# Nanobody substitutions against a secreted Nocardioides protein

The binder covered a partly helical face of a secreted protein from an unclassified Nocardioides, along with neighbouring loops and the end of the chain.

Target sequence: MKKRLAVVVACCCISLTGCGDDEPAKSGEKPSQTVEPTLTHDEVIKQGDAICAASNEKIDAANDNFINPDEPTEAEFRVAVSDVVIPELTDQIKDLRALKVPADDAATITGMLDAIEEDLAVLERDPLALLQDTTFARANTIAQEYGFLVCGQA

Starting nanobody (VHH): QVQLVESGGGSVQAGGSLRLSCAASGTLGNLRVVGWFRQAPGKEREGVAALRVSSGKTYYADSVKGRFTVSLDNAKNTVYLQMNSLKPEDTALYYCAASAGWMFVIWDEKRYKYWGQGTQVTVSA

A model of the two together, with the target as the first chain:
Amino acid sequence: MKKRLAVVVACCCISLTGCGDDEPAKSGEKPSQTVEPTLTHDEVIKQGDAICAASNEKIDAANDNFINPDEPTEAEFRVAVSDVVIPELTDQIKDLRALKVPADDAATITGMLDAIEEDLAVLERDPLALLQDTTFARANTIAQEYGFLVCGQA
Amino acid sequence: QVQLVESGGGSVQAGGSLRLSCAASGTLGNLRVVGWFRQAPGKEREGVAALRVSSGKTYYADSVKGRFTVSLDNAKNTVYLQMNSLKPEDTALYYCAASAGWMFVIWDEKRYKYWGQGTQVTVSA
Repeated sequence: MKKRLAVVVACCCISLTGCGDDEPAKSGEKPSQTVEPTLTHDEVIKQGDAICAASNEKIDAANDNFINPDEPTEAEFRVAVSDVVIPELTDQIKDLRALKVPADDAATITGMLDAIEEDLAVLERDPLALLQDTTFARANTIAQEYGFLVCGQA
Repeated sequence: QVQLVESGGGSVQAGGSLRLSCAASGTLGNLRVVGWFRQAPGKEREGVAALRVSSGKTYYADSVKGRFTVSLDNAKNTVYLQMNSLKPEDTALYYCAASAGWMFVIWDEKRYKYWGQGTQVTVSA
């Protein structure tokens, strides 16, 4: 059983001498919040579709491991769902939530991602639910209506 | 938003060859599986050949293995079915089909969301 190496957080790589302001003068400004640019609607689609395409590629690779791809066994299917589909969709949701979506789009994108998460929870309890037409149907509809070309095809 | 148009059907004598083409028009998005199905008169539609776009892996019905070859031209967004050593039993309406979604069972027709209108292949004895 492989353990991932625990990554040591290098909190000490800070140039603590960065406070070499020798001046006793007050140089204090309140720390500004980092302002990250808000994406346009088209950029959300482009970046979101790239995220979904990357997840799809990894999910496709798992399908190629079936002994008989025409007739995967139930056990092979359950393993593909639990070991590949669920982790990749979990990462996909995280990456999509990190997009800086426009305010006008936020409710739609959040609704789509919440719908994916609900069906992901169903898959965690019953991997065979992935074979049903209803699984991800709501999220797929929202994504397609928003304009995604790759997301919304689960 | 994706349209599939088949061409290349026709009549041929047994032992002959035909090449079917399936052109995708419009923006394809990320099609993930492309394939060919056929329906003979009075029979259920059946899978013939399929290709996973990401890996290039191909799948064939047992009845066509060694005689048919599916291929994809990415630059033209066109799927081909080369049909050699044709038999009267190959007579059918041939459909191109595609999925942009996941395909865990390669012949699961309900996962193929895009379908052409079909092209007729008739093989005379």

Numbering is sequential along each chain, without an antibody scheme. Initially, binder W102 and F104 in CDR3 lay against hydrophobic target residues including I59, V85 and L130, while binder R32 formed a salt bridge with target D60.

All structures and outcomes here were computed; no assay decided any of them. Each candidate was built from and compared with the reference, the best design so far. Substitutions always refer to the binder.

## 1. N30R

Predicted affinity after N30R was essentially unchanged. In CDR1, asparagine had grazed target V150, whereas arginine rested against target L149. The new contact brought no evident advantage, and N30 stayed.

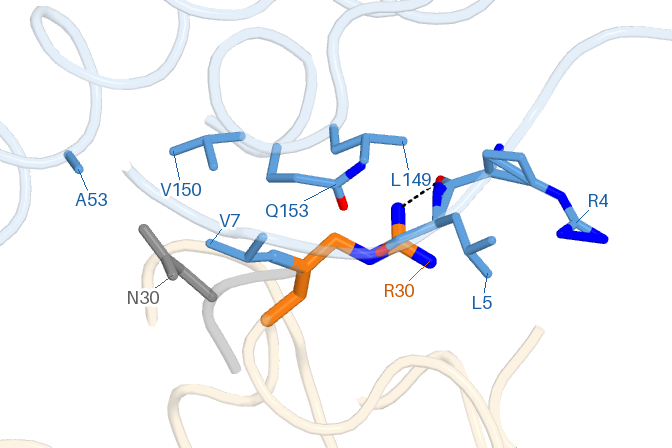
N30R near target L149 and V150, with the old side chain gray, the new one orange and target residues blue. Only one of the repeated predictions is pictured each time, with dashes for its possible hydrogen bonds; the description keeps to bonds found in a majority of the models.

## 2. R111I

R111I appeared strongly detrimental to predicted binding and was dropped. In CDR3, arginine had hydrogen-bonded to the backbone of target A154; the candidate could not be placed reliably. Isoleucine is branched near its backbone and has no side-chain donor, and either feature might have mattered.

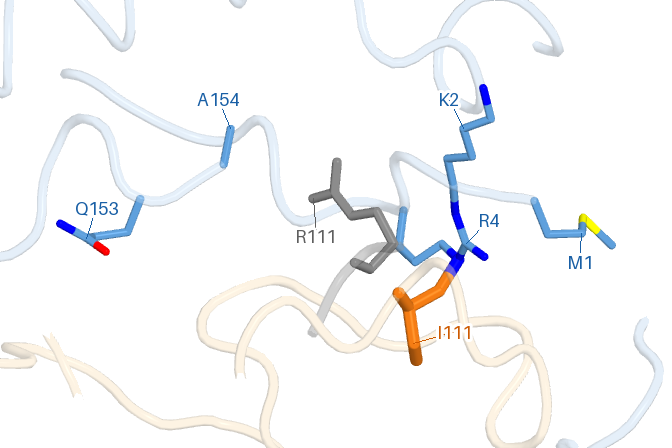
R111I with target Q153 and A154.

## 3. Y114Q

Evaluating Y114Q suggested unchanged binding in the model. Neither side chain touched the target consistently from this CDR3 position, so there was probably little to lose. Y114 remained.

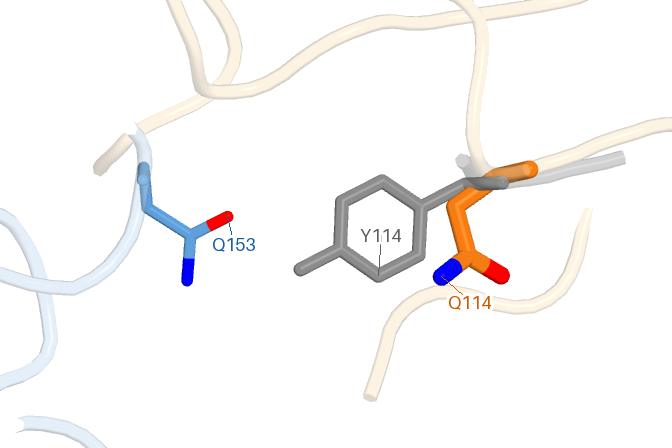
Y114Q with target Q153.

## 4. R111M

Computed against the reference, R111M was flat for binding and was not kept. Methionine gave up the hydrogen bond to target A154 and only brushed target D133. That bond therefore seemed dispensable, pointing to shape as isoleucine's problem: methionine, like arginine, is long and flexible.

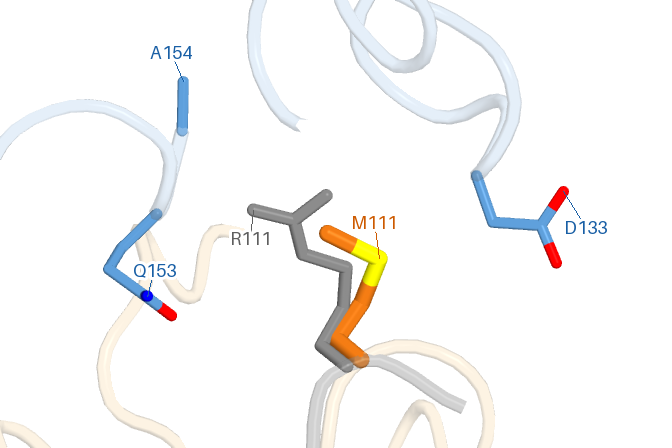
R111M with target D133, Q153 and A154.

## 5. K113F

The K113F variant's affinity was estimated to be higher than the reference's. Lysine had made no lasting contact from CDR3, but phenylalanine settled against target Q153, plausibly offering its side chain a broad, flat surface. Binder T27 and R32 also gained contacts, while A100, W102 and F104 lost some. This candidate became the reference.

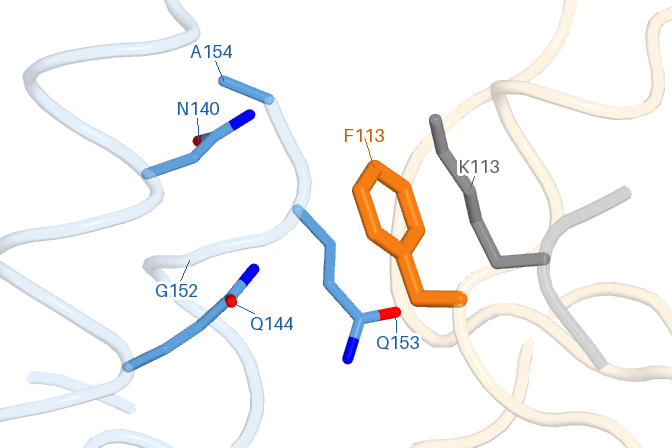
K113F with target G152, Q153 and A154.

## 6. R52K, F113I, Y114F

Predicted binding strength with R52K, F113I and Y114F seemed far lower than the reference's. In CDR2, K52 preserved the hydrogen bond to target N63 and added one to the target D60 backbone. However, I113 and F114 both left target Q153, and Y114's hydrogen bonds to target Q153 and L149 disappeared. Disengaging this patch was a plausible cause, and the set was discarded.

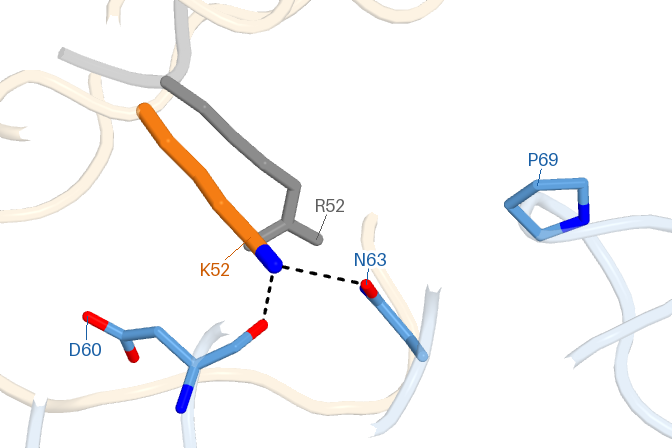
R52K with target D60, N63 and P69.

## 7. K57W, S99Y, W102V

Predicted affinity after K57W, S99Y and W102V was greatly reduced. Binder K57 had touched target P69, S99 had skimmed target Q153, and W102 had lain against target I59, V85 and L130. No dependable complex emerged. Valine may have underfilled that hydrophobic patch, or the new aromatics may have crowded the interface. None was retained.

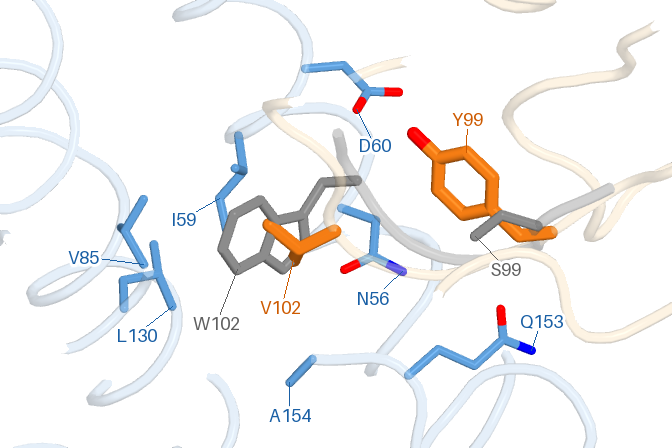
W102V and S99Y with target I59, V85, L130 and Q153.

## 8. Y59R, F113L, Y114V

Together, Y59R, F113L and Y114V appeared detrimental to predicted binding. In CDR2, R59 traded tyrosine's contacts with target P69 and D70 for a hydrogen bond to the P69 backbone. L113 still met target Q153, but V114 lost contact. New salt bridges from binder R52 and K57 apparently did not offset the removal of aromatic surface, and the reference stood.

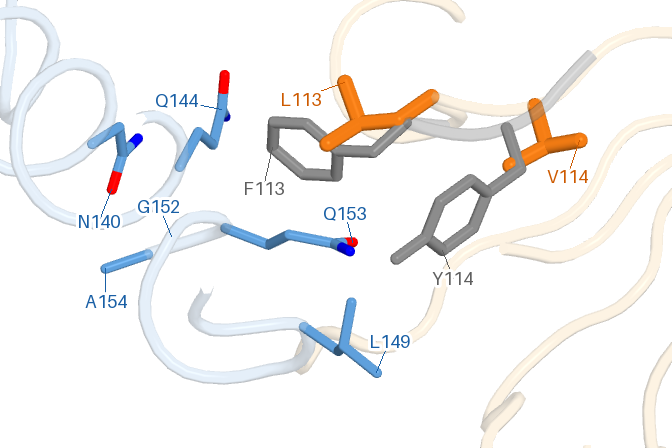
F113L and Y114V with target L149 and Q153.

## 9. F104Y, I106G, F113W

Modelling F104Y, I106G and F113W suggested much poorer binding, and the set was dropped. Binder F104 had nestled among target I59, F66, F77 and V85, I106 had grazed target D70, and F113 had met target Q153. The candidate's position was uncertain. A hydroxyl in nonpolar surroundings, glycine's flexibility or tryptophan's bulk could each have contributed.

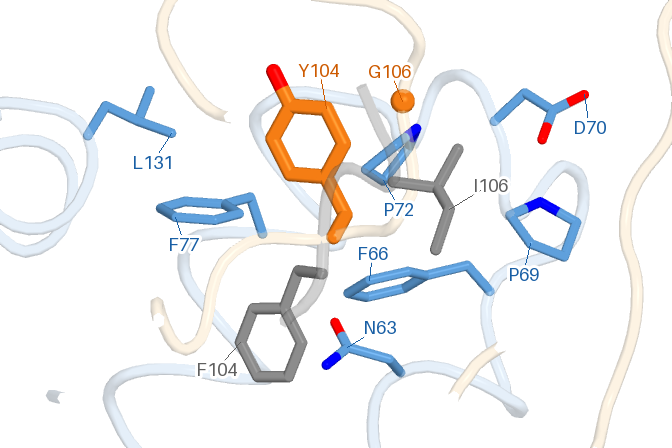
F104Y and I106G with target F66, D70 and F77.

## 10. A100L, K110S, R111K

The computed outcome for A100L, K110S and R111K was flat for binding. Within CDR3, L100 kept its backbone hydrogen bonds and exchanged contact with target V150 for L149 and Q153. S110 added a hydrogen bond to target D133, while K111 kept the bond to target A154 but not Q153. Losses elsewhere, including at target D60, may have balanced the gains. The reference was retained.

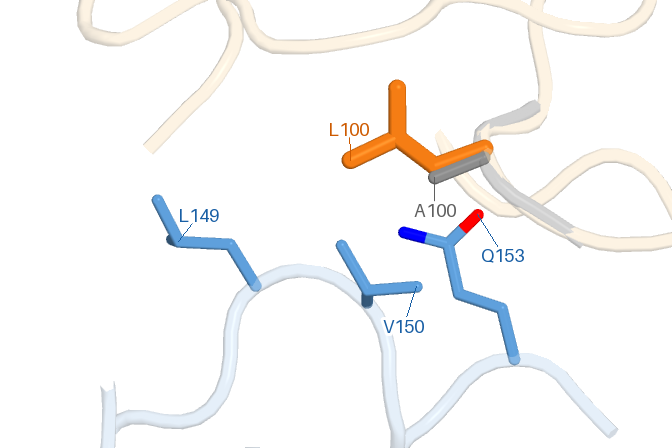
A100L with target L149, V150 and Q153.

## 11. W102F, F104L, R111K

With W102F, F104L and R111K, affinity was estimated to exceed the reference's. F102 preserved tryptophan's contacts and added target L89. L104 touched less of the target but kept its F66 and F77, and gained a backbone hydrogen bond to target N63. K111 lay against target A154, still hydrogen-bonded. Somewhat smaller hydrophobes may have seated CDR3 better, though no substitution was isolated. All three were carried forward.

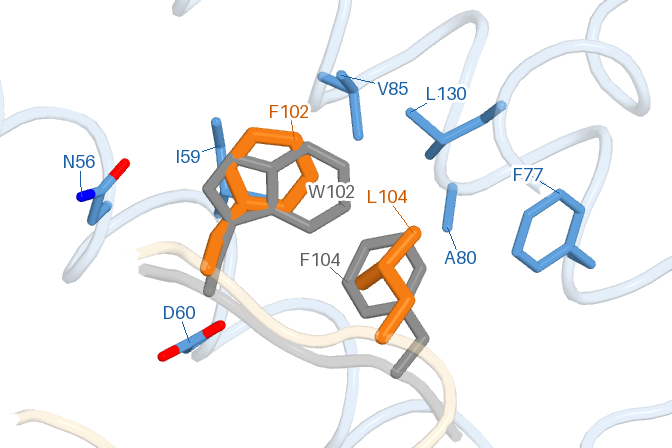
F104L and W102F with target I59, F77, V85 and L130.

## 12. Y114Q

Predicted binding strength for Y114Q seemed level with the new reference. This time tyrosine had been lying against target Q153 and hydrogen-bonding to it, while glutamine made only glancing contact. Those interactions apparently contributed little on their own. Y114 stayed.

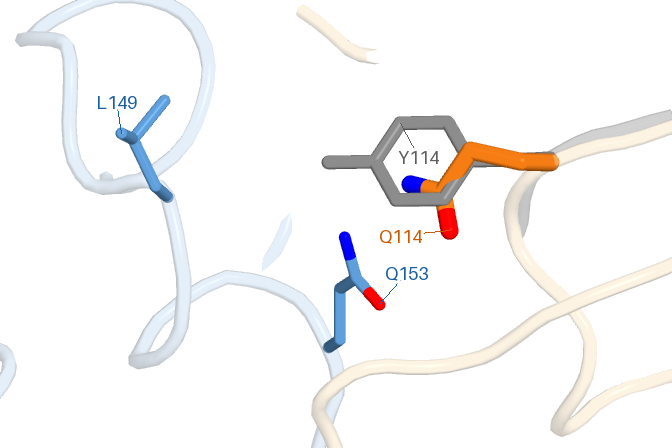
Y114Q with target L149 and Q153.

## 13. A100S

Predicted affinity after A100S was about the same. Serine preserved the contact with target V150 and the hydrogen bonds to target N56 and Q153. Those bonds came from the binder backbone, which probably explained the tolerance. Alanine was kept.

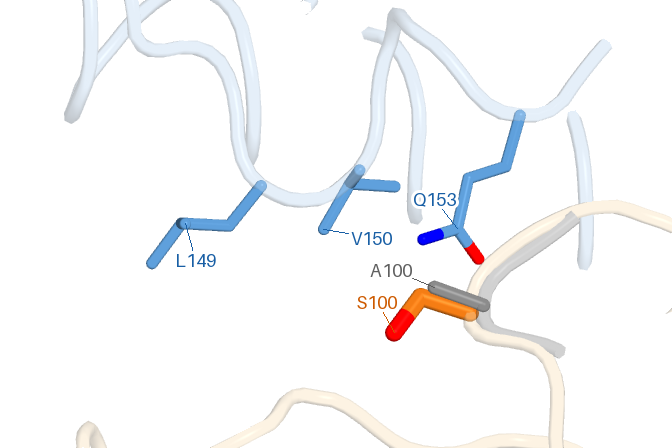
A100S with target L149, V150 and Q153.

## 14. R32Y, G101R, Y114F

R32Y, G101R and Y114F appeared highly detrimental to predicted binding and were discarded. Y32 replaced the salt bridge to target D60 with a neutral hydrogen bond, and F114 could not hydrogen-bond to target Q153. Where glycine had only skimmed the target, R101 bonded to its N56 and Q92. Binder F102 and M103 lost contacts, so arginine's bulk may have disturbed CDR3; the lost charge pair was another possible cause.

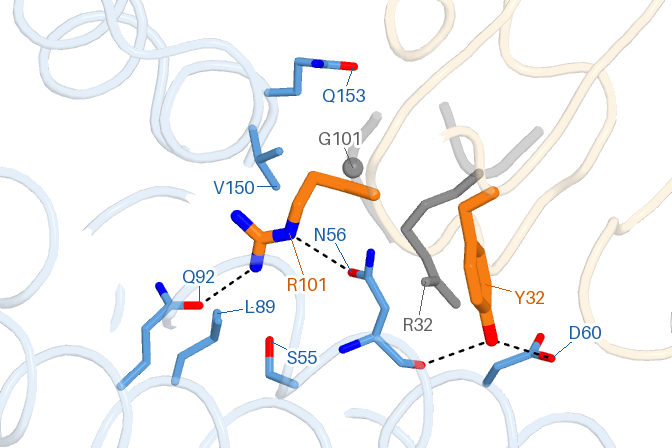
G101R and R32Y with target N56, D60 and Q92.

## 15. D108E

Modelling D108E suggested unchanged binding. Aspartate had brushed target L131 from CDR3, and the longer glutamate also brushed target L130. An acid offers little to leucine side chains, consistent with a peripheral role. D108 remained.

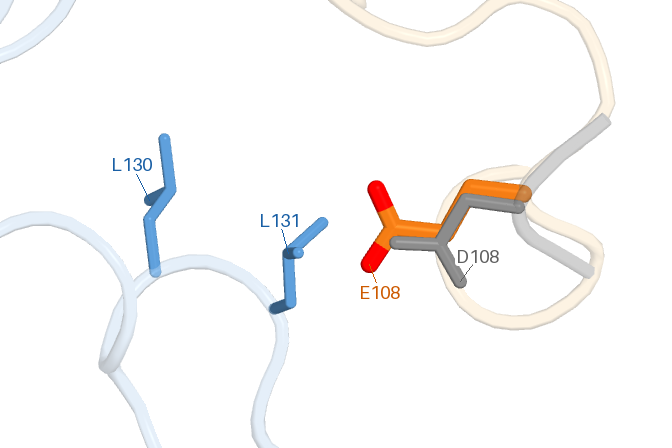
D108E with target L130 and L131.

## 16. Y59K, G101R, F102L

Computed against the reference, Y59K, G101R and F102L were strongly negative for binding. K59 kept target D70 but lost N63 and P69. R101 reached target Q153 and A154, while L102 lost target N56, I59 and L89. The binder also sat differently, perhaps because crowding at 101 and a smaller anchor at 102 unsettled CDR3. The reference stood.

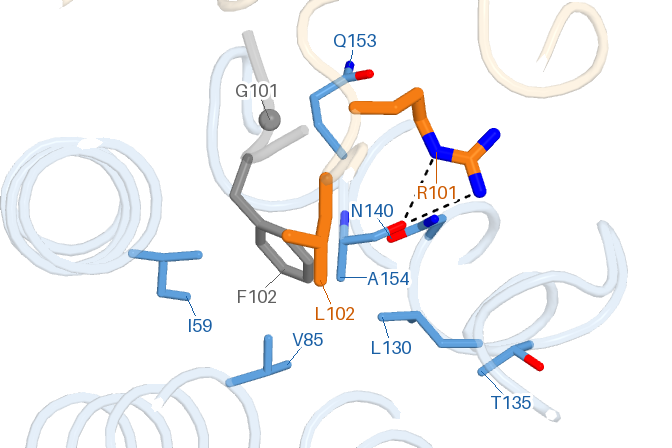
F102L and G101R with target I59, V85, L130 and Q153.

## 17. S99T, A100Y, I106P

The affinity of the S99T, A100Y and I106P variant was estimated to be higher than the reference's. T99 turned a faint contact with target Q153 into a hydrogen bond. Y100 spread across target L149, V150 and Q153, although its backbone bond to target N56 was lost. P106 stayed against target D70 and may have stiffened CDR3, while CDR2 gained contacts with target D60 and N63. Individual credit could not be assigned, and all three entered the reference.

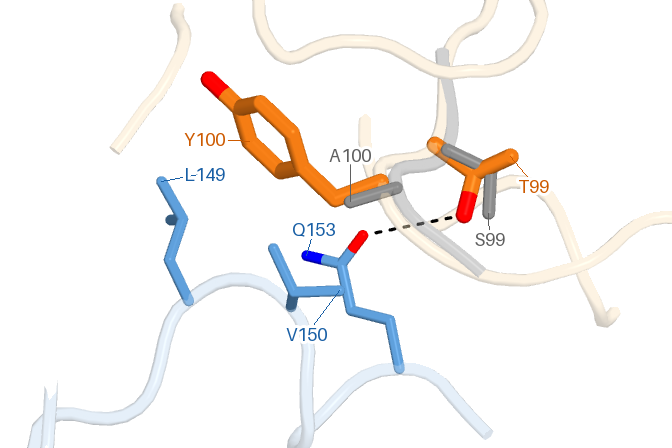
A100Y and S99T with target L149, V150 and Q153.

## 18. R32I, F102S, Y114F

Predicted binding strength with R32I, F102S and Y114F seemed far below the reference's. I32 touched target D60 but could not form a salt bridge. Small, polar S102 lost target L89, L130 and A154, and F114 lost the hydrogen bond to target Q153. Removing both a charge pair and a hydrophobic anchor probably explained the drop. The set was rejected.

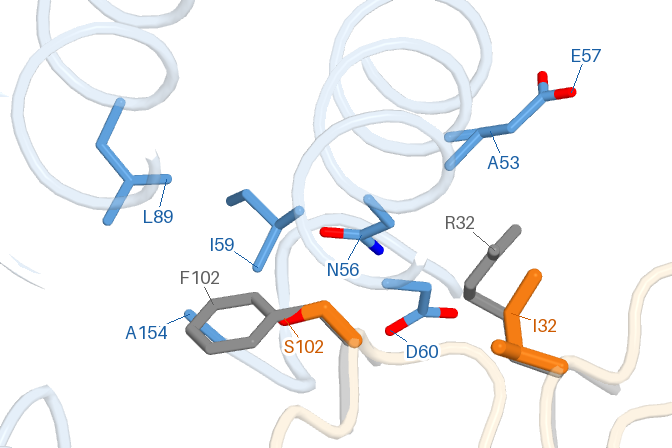
F102S and R32I with target I59, D60, L89 and A154.

## What the predictions favored

Candidate 17 was the best overall, with a confidently modelled interface and far better predicted binding than the start. It carried S99T, A100Y, W102F, F104L, I106P, R111K and K113F.

Final sequence: QVQLVESGGGSVQAGGSLRLSCAASGTLGNLRVVGWFRQAPGKEREGVAALRVSSGKTYYADSVKGRFTVSLDNAKNTVYLQMNSLKPEDTALYYCAATYGFMLVPWDEKKYFYWGQGTQVTVSA

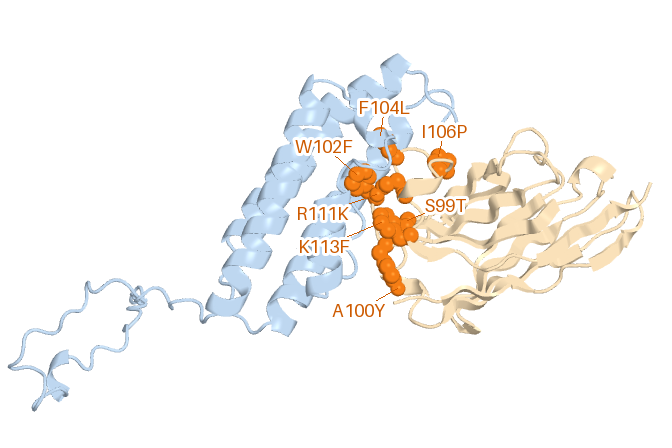
The final complex, with the target pale blue, the binder pale orange and side chains differing from the start as orange spheres.

The predictions favored hydrophobic CDR3 anchors: an aromatic at binder 102 against target I59, L89 and L130, and leucine or phenylalanine at 104 against target F66 and F77. Around target Q153, they favored binder F113, the only substitution to help alone, and Y100 with T99, introduced alongside P106. Acidic target D60 and D64 were matched by positive binder R32, R52 and K57, while binder Y59 hydrogen-bonded to target N63. Position 111 accepted long, flexible side chains, and the single changes at 30, 108 and 114 mattered little.

The clearest thing to avoid was isoleucine at 111. Small or non-aromatic residues at 102, arginine at 101, phenylalanine at 114 and replacement of R32 or Y59 also accompanied poorer predicted binding, but only in combinations, so each remained a caution rather than an established cause.